Substitutions in a minibinder designed against a Mu-like prophage FluMu N-terminal domain-containing protein

The target is the Mu-like prophage FluMu N-terminal domain-containing protein from Hyphomicrobiales.

Target sequence: MAQYHVKNEGFLAKAFKVKGGHQVVPAGKSADVLDAKELTEAQIDAFARDKVKVIVKGKAKAEKPRDDDQPKSAAEVLDLADGNFMAFKAAASKVLGDDTPPTKDEIIAALKAKAEA

Starting binder sequence: SPPSIIMRIEAGGHTVYVRAVKEEANWHLSISDENGITIMQVEIAANSDEEVIDMAKSIVRFLVGEVERVVILEKRSN

Predicted complex (target, then binder):
């Protein structure tokens, strides 16, 4: 299930399939549509052409972080640098591999270089 | 002509008609009473004719009461 914020600036009501039935967003109104059946990009685009903005608030929970083979980006690891050094170094080694330097400053420089590449 | 479905729905002691016409990726539904007076017009997203019919039943149940019967009067594919 997905969560949308729907802004209907068109002249026609829109109904969305939700858990338990449907939810109507009347013309000229906005509403959060929670527990909605997922819409395709083509369907969202077709609504947009009718002046209905469908904004994804969240997927059926971020229940599936990508897969475990998707490590944090270098930029995301850099956000950990102000915290626990052992946690920062562990996250950085997943990005940098066997060549992870031993010091915080060297790790930061390597992550910055990787984020720019 | 675009894909369309015309159905008669008996619900809550009433008879209503739903004309669903596909436009691009979405469907336009026009719901009318037995005298041909439009009760509601709405757009929906649906990936199959069955989803259109299911959504029409849900909306009619909300408008006039429990759905007792659905008769498909016309169904055009393409």
């Amino acid at each position: 299930m997905a969560q949308y914020h729907v802004k209907n600036e068109g002249f026609l009501a829109k109904a969305f399939k939700v858990k338990g039935g449907h939810q109507v967003v009347p013309a000229g109104k906005s509403a959060d549509v929670l527990d909605a059946k997922e819409l395709t990009e083509a369907q969202i685009d077709a609504f947009a052409r009718d002046k209905v903005k469908v904004i994804v608030k969240g997927k059926a929970k971020a229940e599936k972080p990508r897969d475990d083979d998707q490590p944090k980006s270098a930029a995301e690891v850099l956000d950990l640098a102000d915290g626990n050094f052992m946690a920062f170094k562990a996250a950085a080694s997943k990005v940098l591999g066997d060549d992870t330097p031993p010091t915080k400053d060297e790790i930061i420089a390597a992550l910055k270089a990787k984020a720019e590449a | 002509s675009p894909p369309s479905i015309i159905m008669r729905i008996e619900a809550g002691g009433h008879t209503v008609y739903v004309r669903a016409v596909k436009e691009e990726a979405n469907w336009h539904l026009s719901i009318s009473d037995e005298n041909g007076i439009t009760i509601m017009q709405v757009e929906i997203a649906a990936n199959s004719d069955e989803e259109v019919i299911d959504m029409a039943k849900s909306i009619v149940r909300f408008l006039v009461g429990e759905v007792e019967r659905v008769v498909i009067l016309e169904k055009r594919s393409n």

All structures and outcomes described here are computed predictions, and none is measured in an experiment.

The H28N mutant ranks about level with the starting design, which remains the template. His28, in the binder's third strand, rests against target Leu12, whereas the smaller Asn only grazes it. The contact weakens at no evident cost, which suggests that it contributes little.

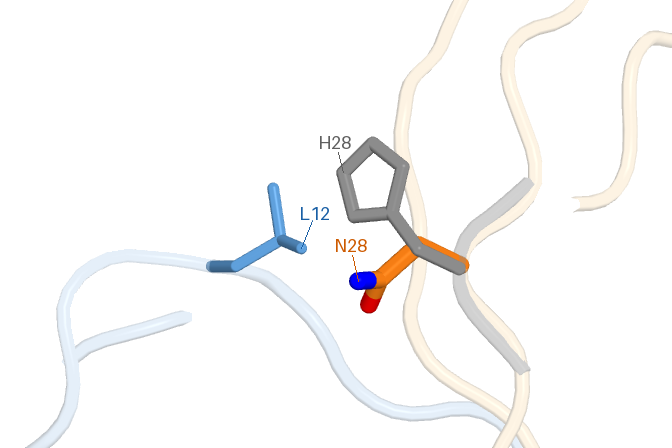
H28N beside target Leu12, with the old side chain in gray, the new one in orange and the target in blue. Here and below, any dashes link polar atoms that lie close in one sampled model; a bond that most other predictions lack is treated as absent in the text.

E51D is predicted to impair binding and is not kept. Glu51, in the binder's helix, forms a salt bridge with target Lys37, and Asp forms one too. Asp is shorter by a methylene group and may hold its charge in a less favorable position, but the contacts themselves do not account for the decline.

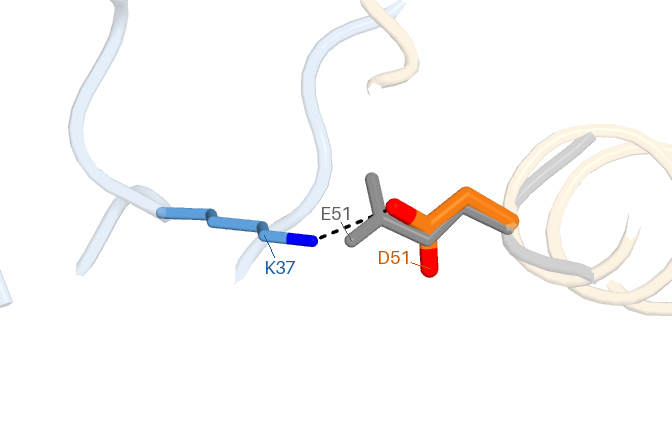
E51D shown with target Lys37.

The double mutant E23R/Q41E comes out ahead in the prediction and becomes the template. Binder position 23, in the second strand, has no lasting contact with the target as either Glu or Arg. Position 41, in the fourth strand, only brushes target Leu12 and Ala13 as either Gln or Glu. No new interaction explains the gain, and it cannot be assigned to either substitution alone.

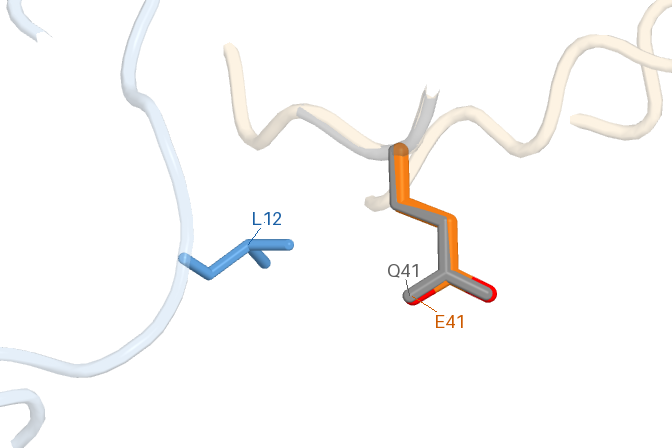
Q41E shown with target Leu12.

With A45M, the predicted effect is strongly negative, and the template keeps Ala. This binder residue lies in the loop after the fourth strand and fits against Gln43 and Phe47 of a target helix. The mutant cannot be placed on the target with confidence, so its contacts are unknown. A likely explanation is that the space beside the helix admits a methyl group but not the long side chain of Met.

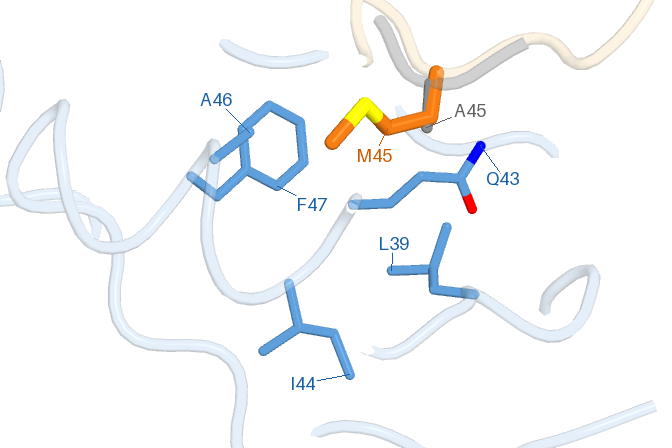
A45M among target Leu39, Gln43, Ile44, Ala46 and Phe47.

Combining E41F with I44L gives a poorer predicted binder, and neither substitution is retained. Both lie in the binder's fourth strand. Phe41 settles against target Leu12, which Glu only skims, and Leu44 keeps the contact that Ile makes with target Ala15. Binder Asn26 also gains a contact with target Ala46, so the added packing does not explain the outcome. Leu may suit the strand less well than the β-branched Ile, or Phe may be unfavorable at position 41, but this mutant cannot separate those possibilities.

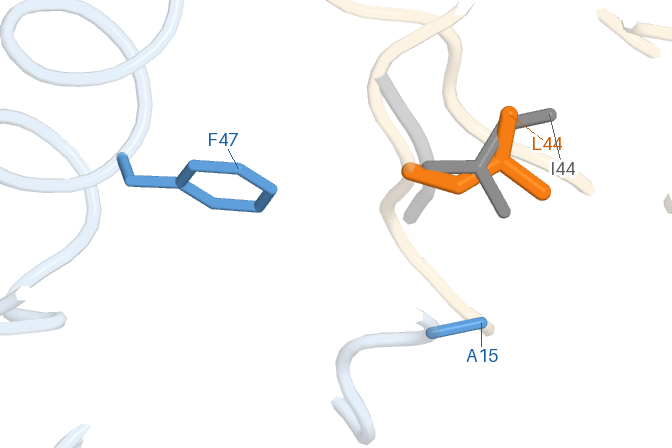
I44L shown with target Ala15 and Phe47.

D54E leaves the prediction essentially unchanged, and the template stays as it is. Neither Asp nor Glu at this position in the binder's helix makes a persistent contact with the target. A neutral outcome is consistent with a substitution that preserves the charge and lies outside the contact surface.

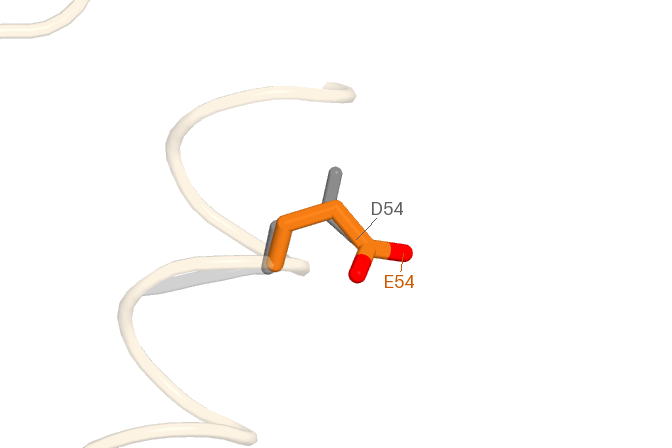
D54E, with no target residue close enough to be drawn.

The M40I mutant ranks lower and is set aside. Met40, in the binder's fourth strand, makes a hydrophobic contact with Val24 in a target strand, and Ile fails to maintain any contact with the target. Both side chains are nonpolar, so the difference is probably one of reach. Met is long and flexible, whereas Ile carries its bulk close to the backbone.

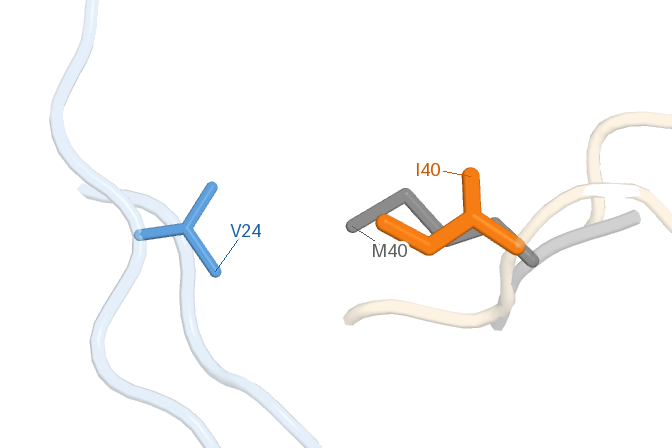
M40I shown with target Val24.

H14K is predicted to improve binding and joins E23R and Q41E in the template. Position 14 lies in the binder's second strand, where neither His nor Lys engages the target consistently. The contacts therefore offer no explanation, although an indirect effect on the binder's fold or overall charge is possible.

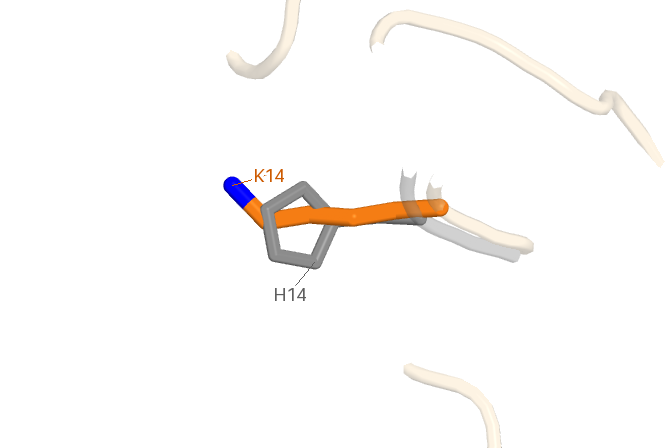
H14K, with no target residue near enough to appear.

The A25Y mutant comes out behind in the prediction, so Ala is retained. Ala25, in the loop between the binder's second and third strands, sits against target Ala42 and Gln43. Tyr still contacts target Ala42 but exchanges Gln43 for Ala46. Binder Asn26 also loses its hydrogen bond to the backbone of target Gln43, and binder Glu43 loses a contact that it makes with target Phe47 in the template. These losses suggest that the bulky ring shifts the loop on the target helix and disturbs neighboring interactions.

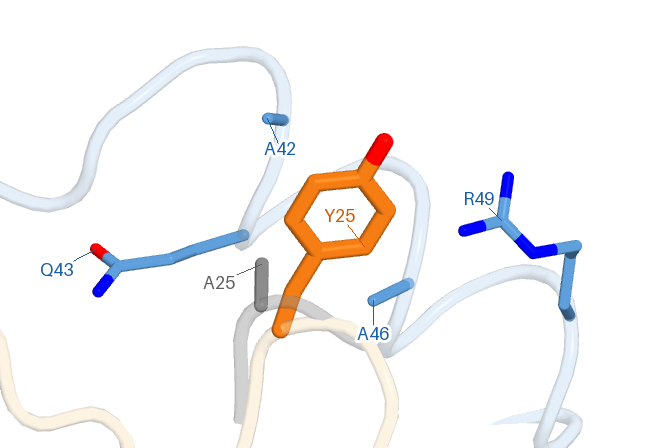
A25Y shown with target Ala42, Gln43, Ala46 and Arg49.

V42W ranks far lower and is discarded. Val42, in the binder's fourth strand, lies against target Ala13, Lys14 and Ala15. Trp keeps the contacts with the alanines, loses target Lys14 and extends to target Val24, while binder Met40 loses its own contact with that valine. The indole ring appears too large for this site and may displace Met40. The M40I mutant also lacks that methionine contact and also ranks lower, although the larger decline here suggests further disruption where the binder and target strands meet.

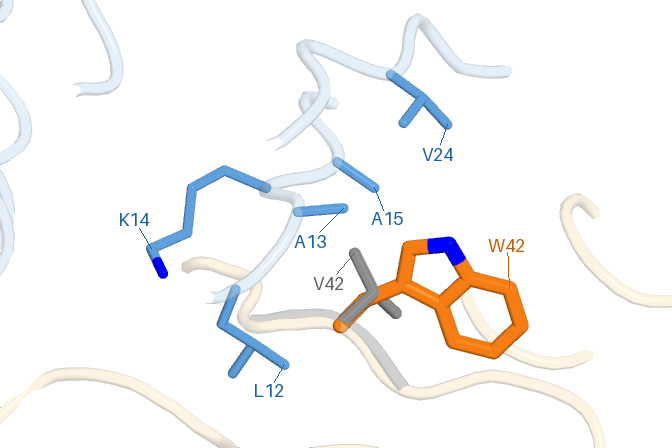
V42W shown with target Leu12, Ala13, Lys14, Ala15 and Val24.

The predicted effect of F62S is positive, and the substitution enters the template. Phe62, in the binder's helix, leans on target His22, whereas Ser makes only marginal contact with it. A lost contact does not in itself explain a gain. Binder Met55, Ser58 and Ile59 already surround this histidine, so one possibility is that the Phe ring crowds the site and a small polar residue lets the helix settle more comfortably.

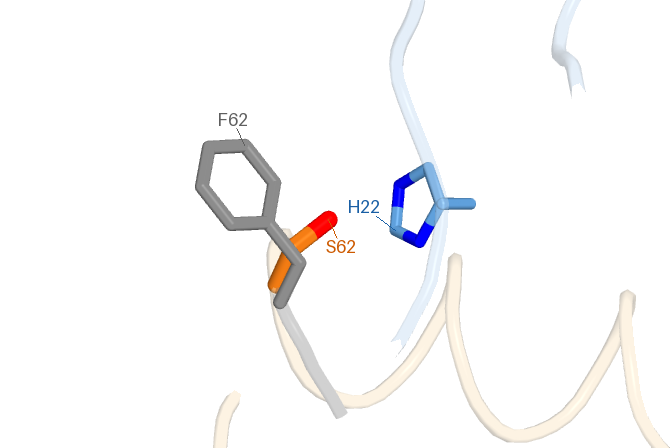
F62S shown with target His22.

E41D has no appreciable predicted effect, and Glu stays in the template. Both acidic residues make only glancing contact with target Leu12 and Ala13 from the binder's fourth strand. Shortening the side chain probably matters little because it forms no close interaction, in contrast to the same substitution at binder position 51.

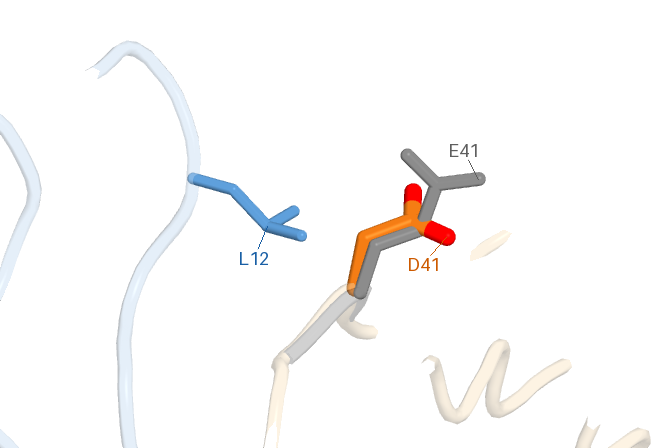
E41D shown with target Leu12.

The E24Q mutant ranks about the same as the template and is not adopted. Glu24, in the binder loop that also carries Ala25, forms a salt bridge with target Arg49. Gln is similar in size but uncharged, and it only lightly touches target Ala46 and Arg49. The salt bridge thus appears dispensable, as is often the case for ion pairs that compete with surrounding water.

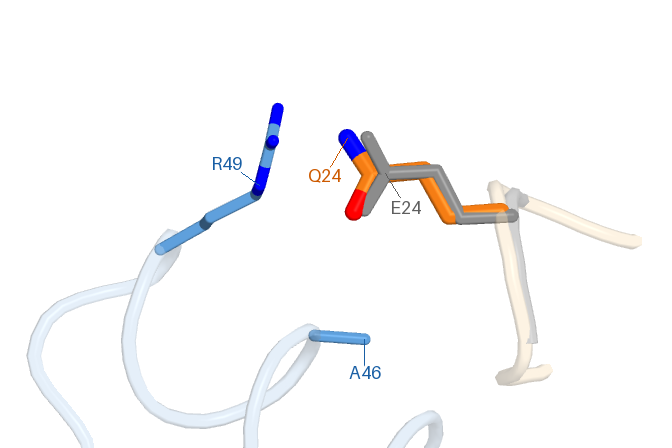
E24Q shown with target Ala46 and Arg49.

E51K is a much poorer predicted binder and is not carried forward. The substitution replaces the salt bridge between the binder's helix and target Lys37 with close contact between lysines, where like charges are expected to repel. Together with the smaller decline for Asp, this suggests that the position needs a negative charge and benefits from the length of Glu.

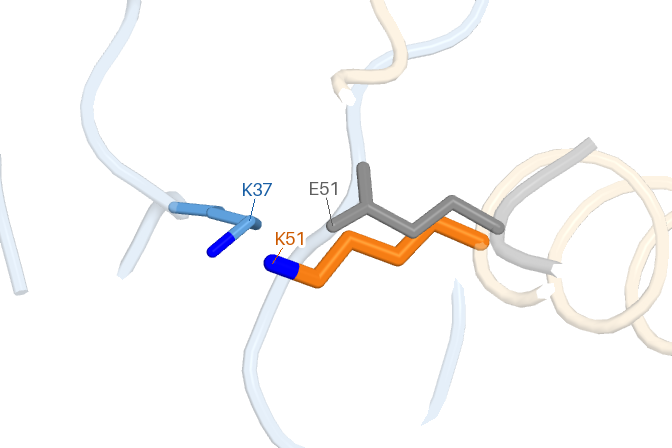
E51K shown with target Lys37.

E43K comes out level in the prediction, leaving the template unchanged. Glu43, in the binder's fourth strand, forms backbone hydrogen bonds with target Ala13 and Ala15. Its side chain contacts target Lys14 and Phe47 and makes a salt bridge with Lys14, but it also lies near the like charge of target Asp50. Lys preserves the backbone bonds, lies against target Leu12, Lys14 and Asp50, and forms its salt bridge with Asp50 instead. The contact with target Phe47 disappears, as does that between binder His28 and target Leu12. With oppositely charged target residues nearby, either charge meets both attraction and repulsion, which may explain why the reversal is neutral.

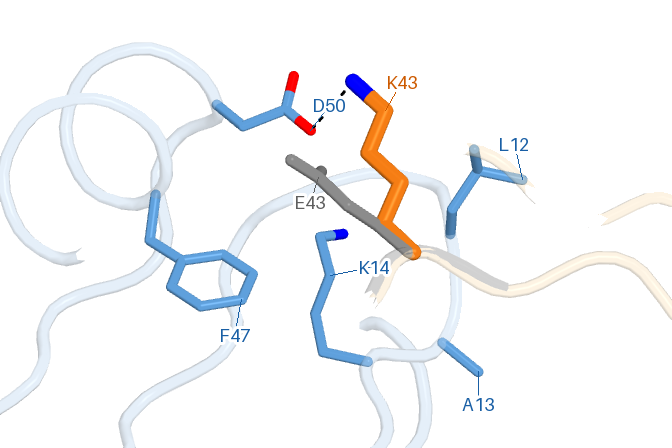
E43K shown with target Leu12, Ala13, Lys14, Phe47 and Asp50.

The double mutant E24L/E43M ranks higher and becomes the template. In the binder's loop, Leu24 gives up the salt bridge with target Arg49 for a nonpolar contact with target Ala46. In the fourth strand, Met43 keeps the backbone hydrogen bonds to target Ala13 and Ala15 and lies against target Leu12 and Lys14. It loses the salt bridge with Lys14 and the contact with target Phe47, but no longer places a negative charge near target Asp50. Binder His28 again loses contact with target Leu12. The neutral results for E24Q and E43K suggest that neither glutamate is essential, and hydrophobic packing may serve better, although the contribution of each substitution is not isolated.

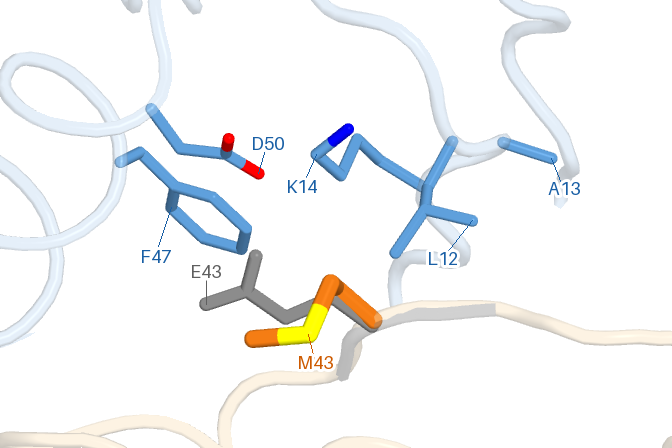
E43M shown with target Leu12, Ala13, Lys14, Phe47 and Asp50.

The best design overall is this template, which carries H14K, E23R, E24L, Q41E, E43M and F62S. It ranks far higher than the starting design, and its interface is predicted with confidence.

Final binder sequence: SPPSIIMRIEAGGKTVYVRAVKRLANWHLSISDENGITIMEVMIAANSDEEVIDMAKSIVRSLVGEVERVVILEKRSN

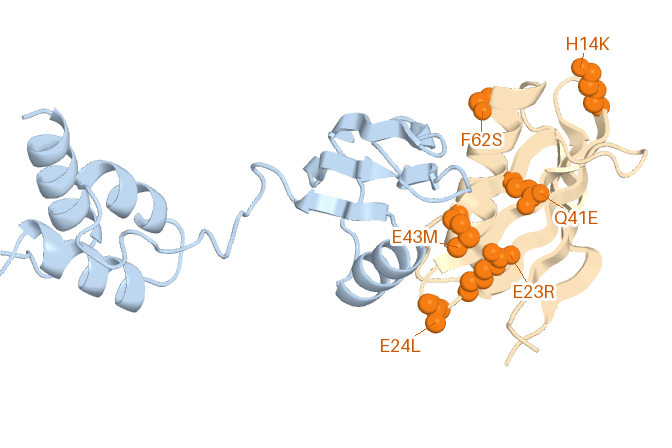
The whole final complex, with the target in pale blue, the binder in pale orange and the side chains that differ from the start as orange spheres.

For this target, the predictions favor a binder strand that pairs through the backbone of residue 43 with target Ala13 and Ala15. Along that strand, they favor a long nonpolar side chain at position 40 to reach target Val24 and a compact one, Val, at position 42, with Ile44 retained against target Ala15. Facing the target helix, they favor small residues at binder positions 25 and 45, while binder Asn26, Asn47 and the backbone of Ala46 form hydrogen bonds with target Gln43. Leu24 and Met43 are favored as a pair over the original glutamates.

In the binder's helix, the predictions favor Glu51 opposite target Lys37 and the small Ser over Phe at position 62. Binder Met55, Ser58 and Ile59 contact target His22, but their preferences are untested. Binder Lys14 and the Arg23/Glu41 pair are also favored, for reasons the contacts do not reveal. The predictions argue most strongly against bulky side chains at binder positions 42 and 45 and a positive charge at 51, and also against a large ring at 25 or shorter side chains at 40 and 51.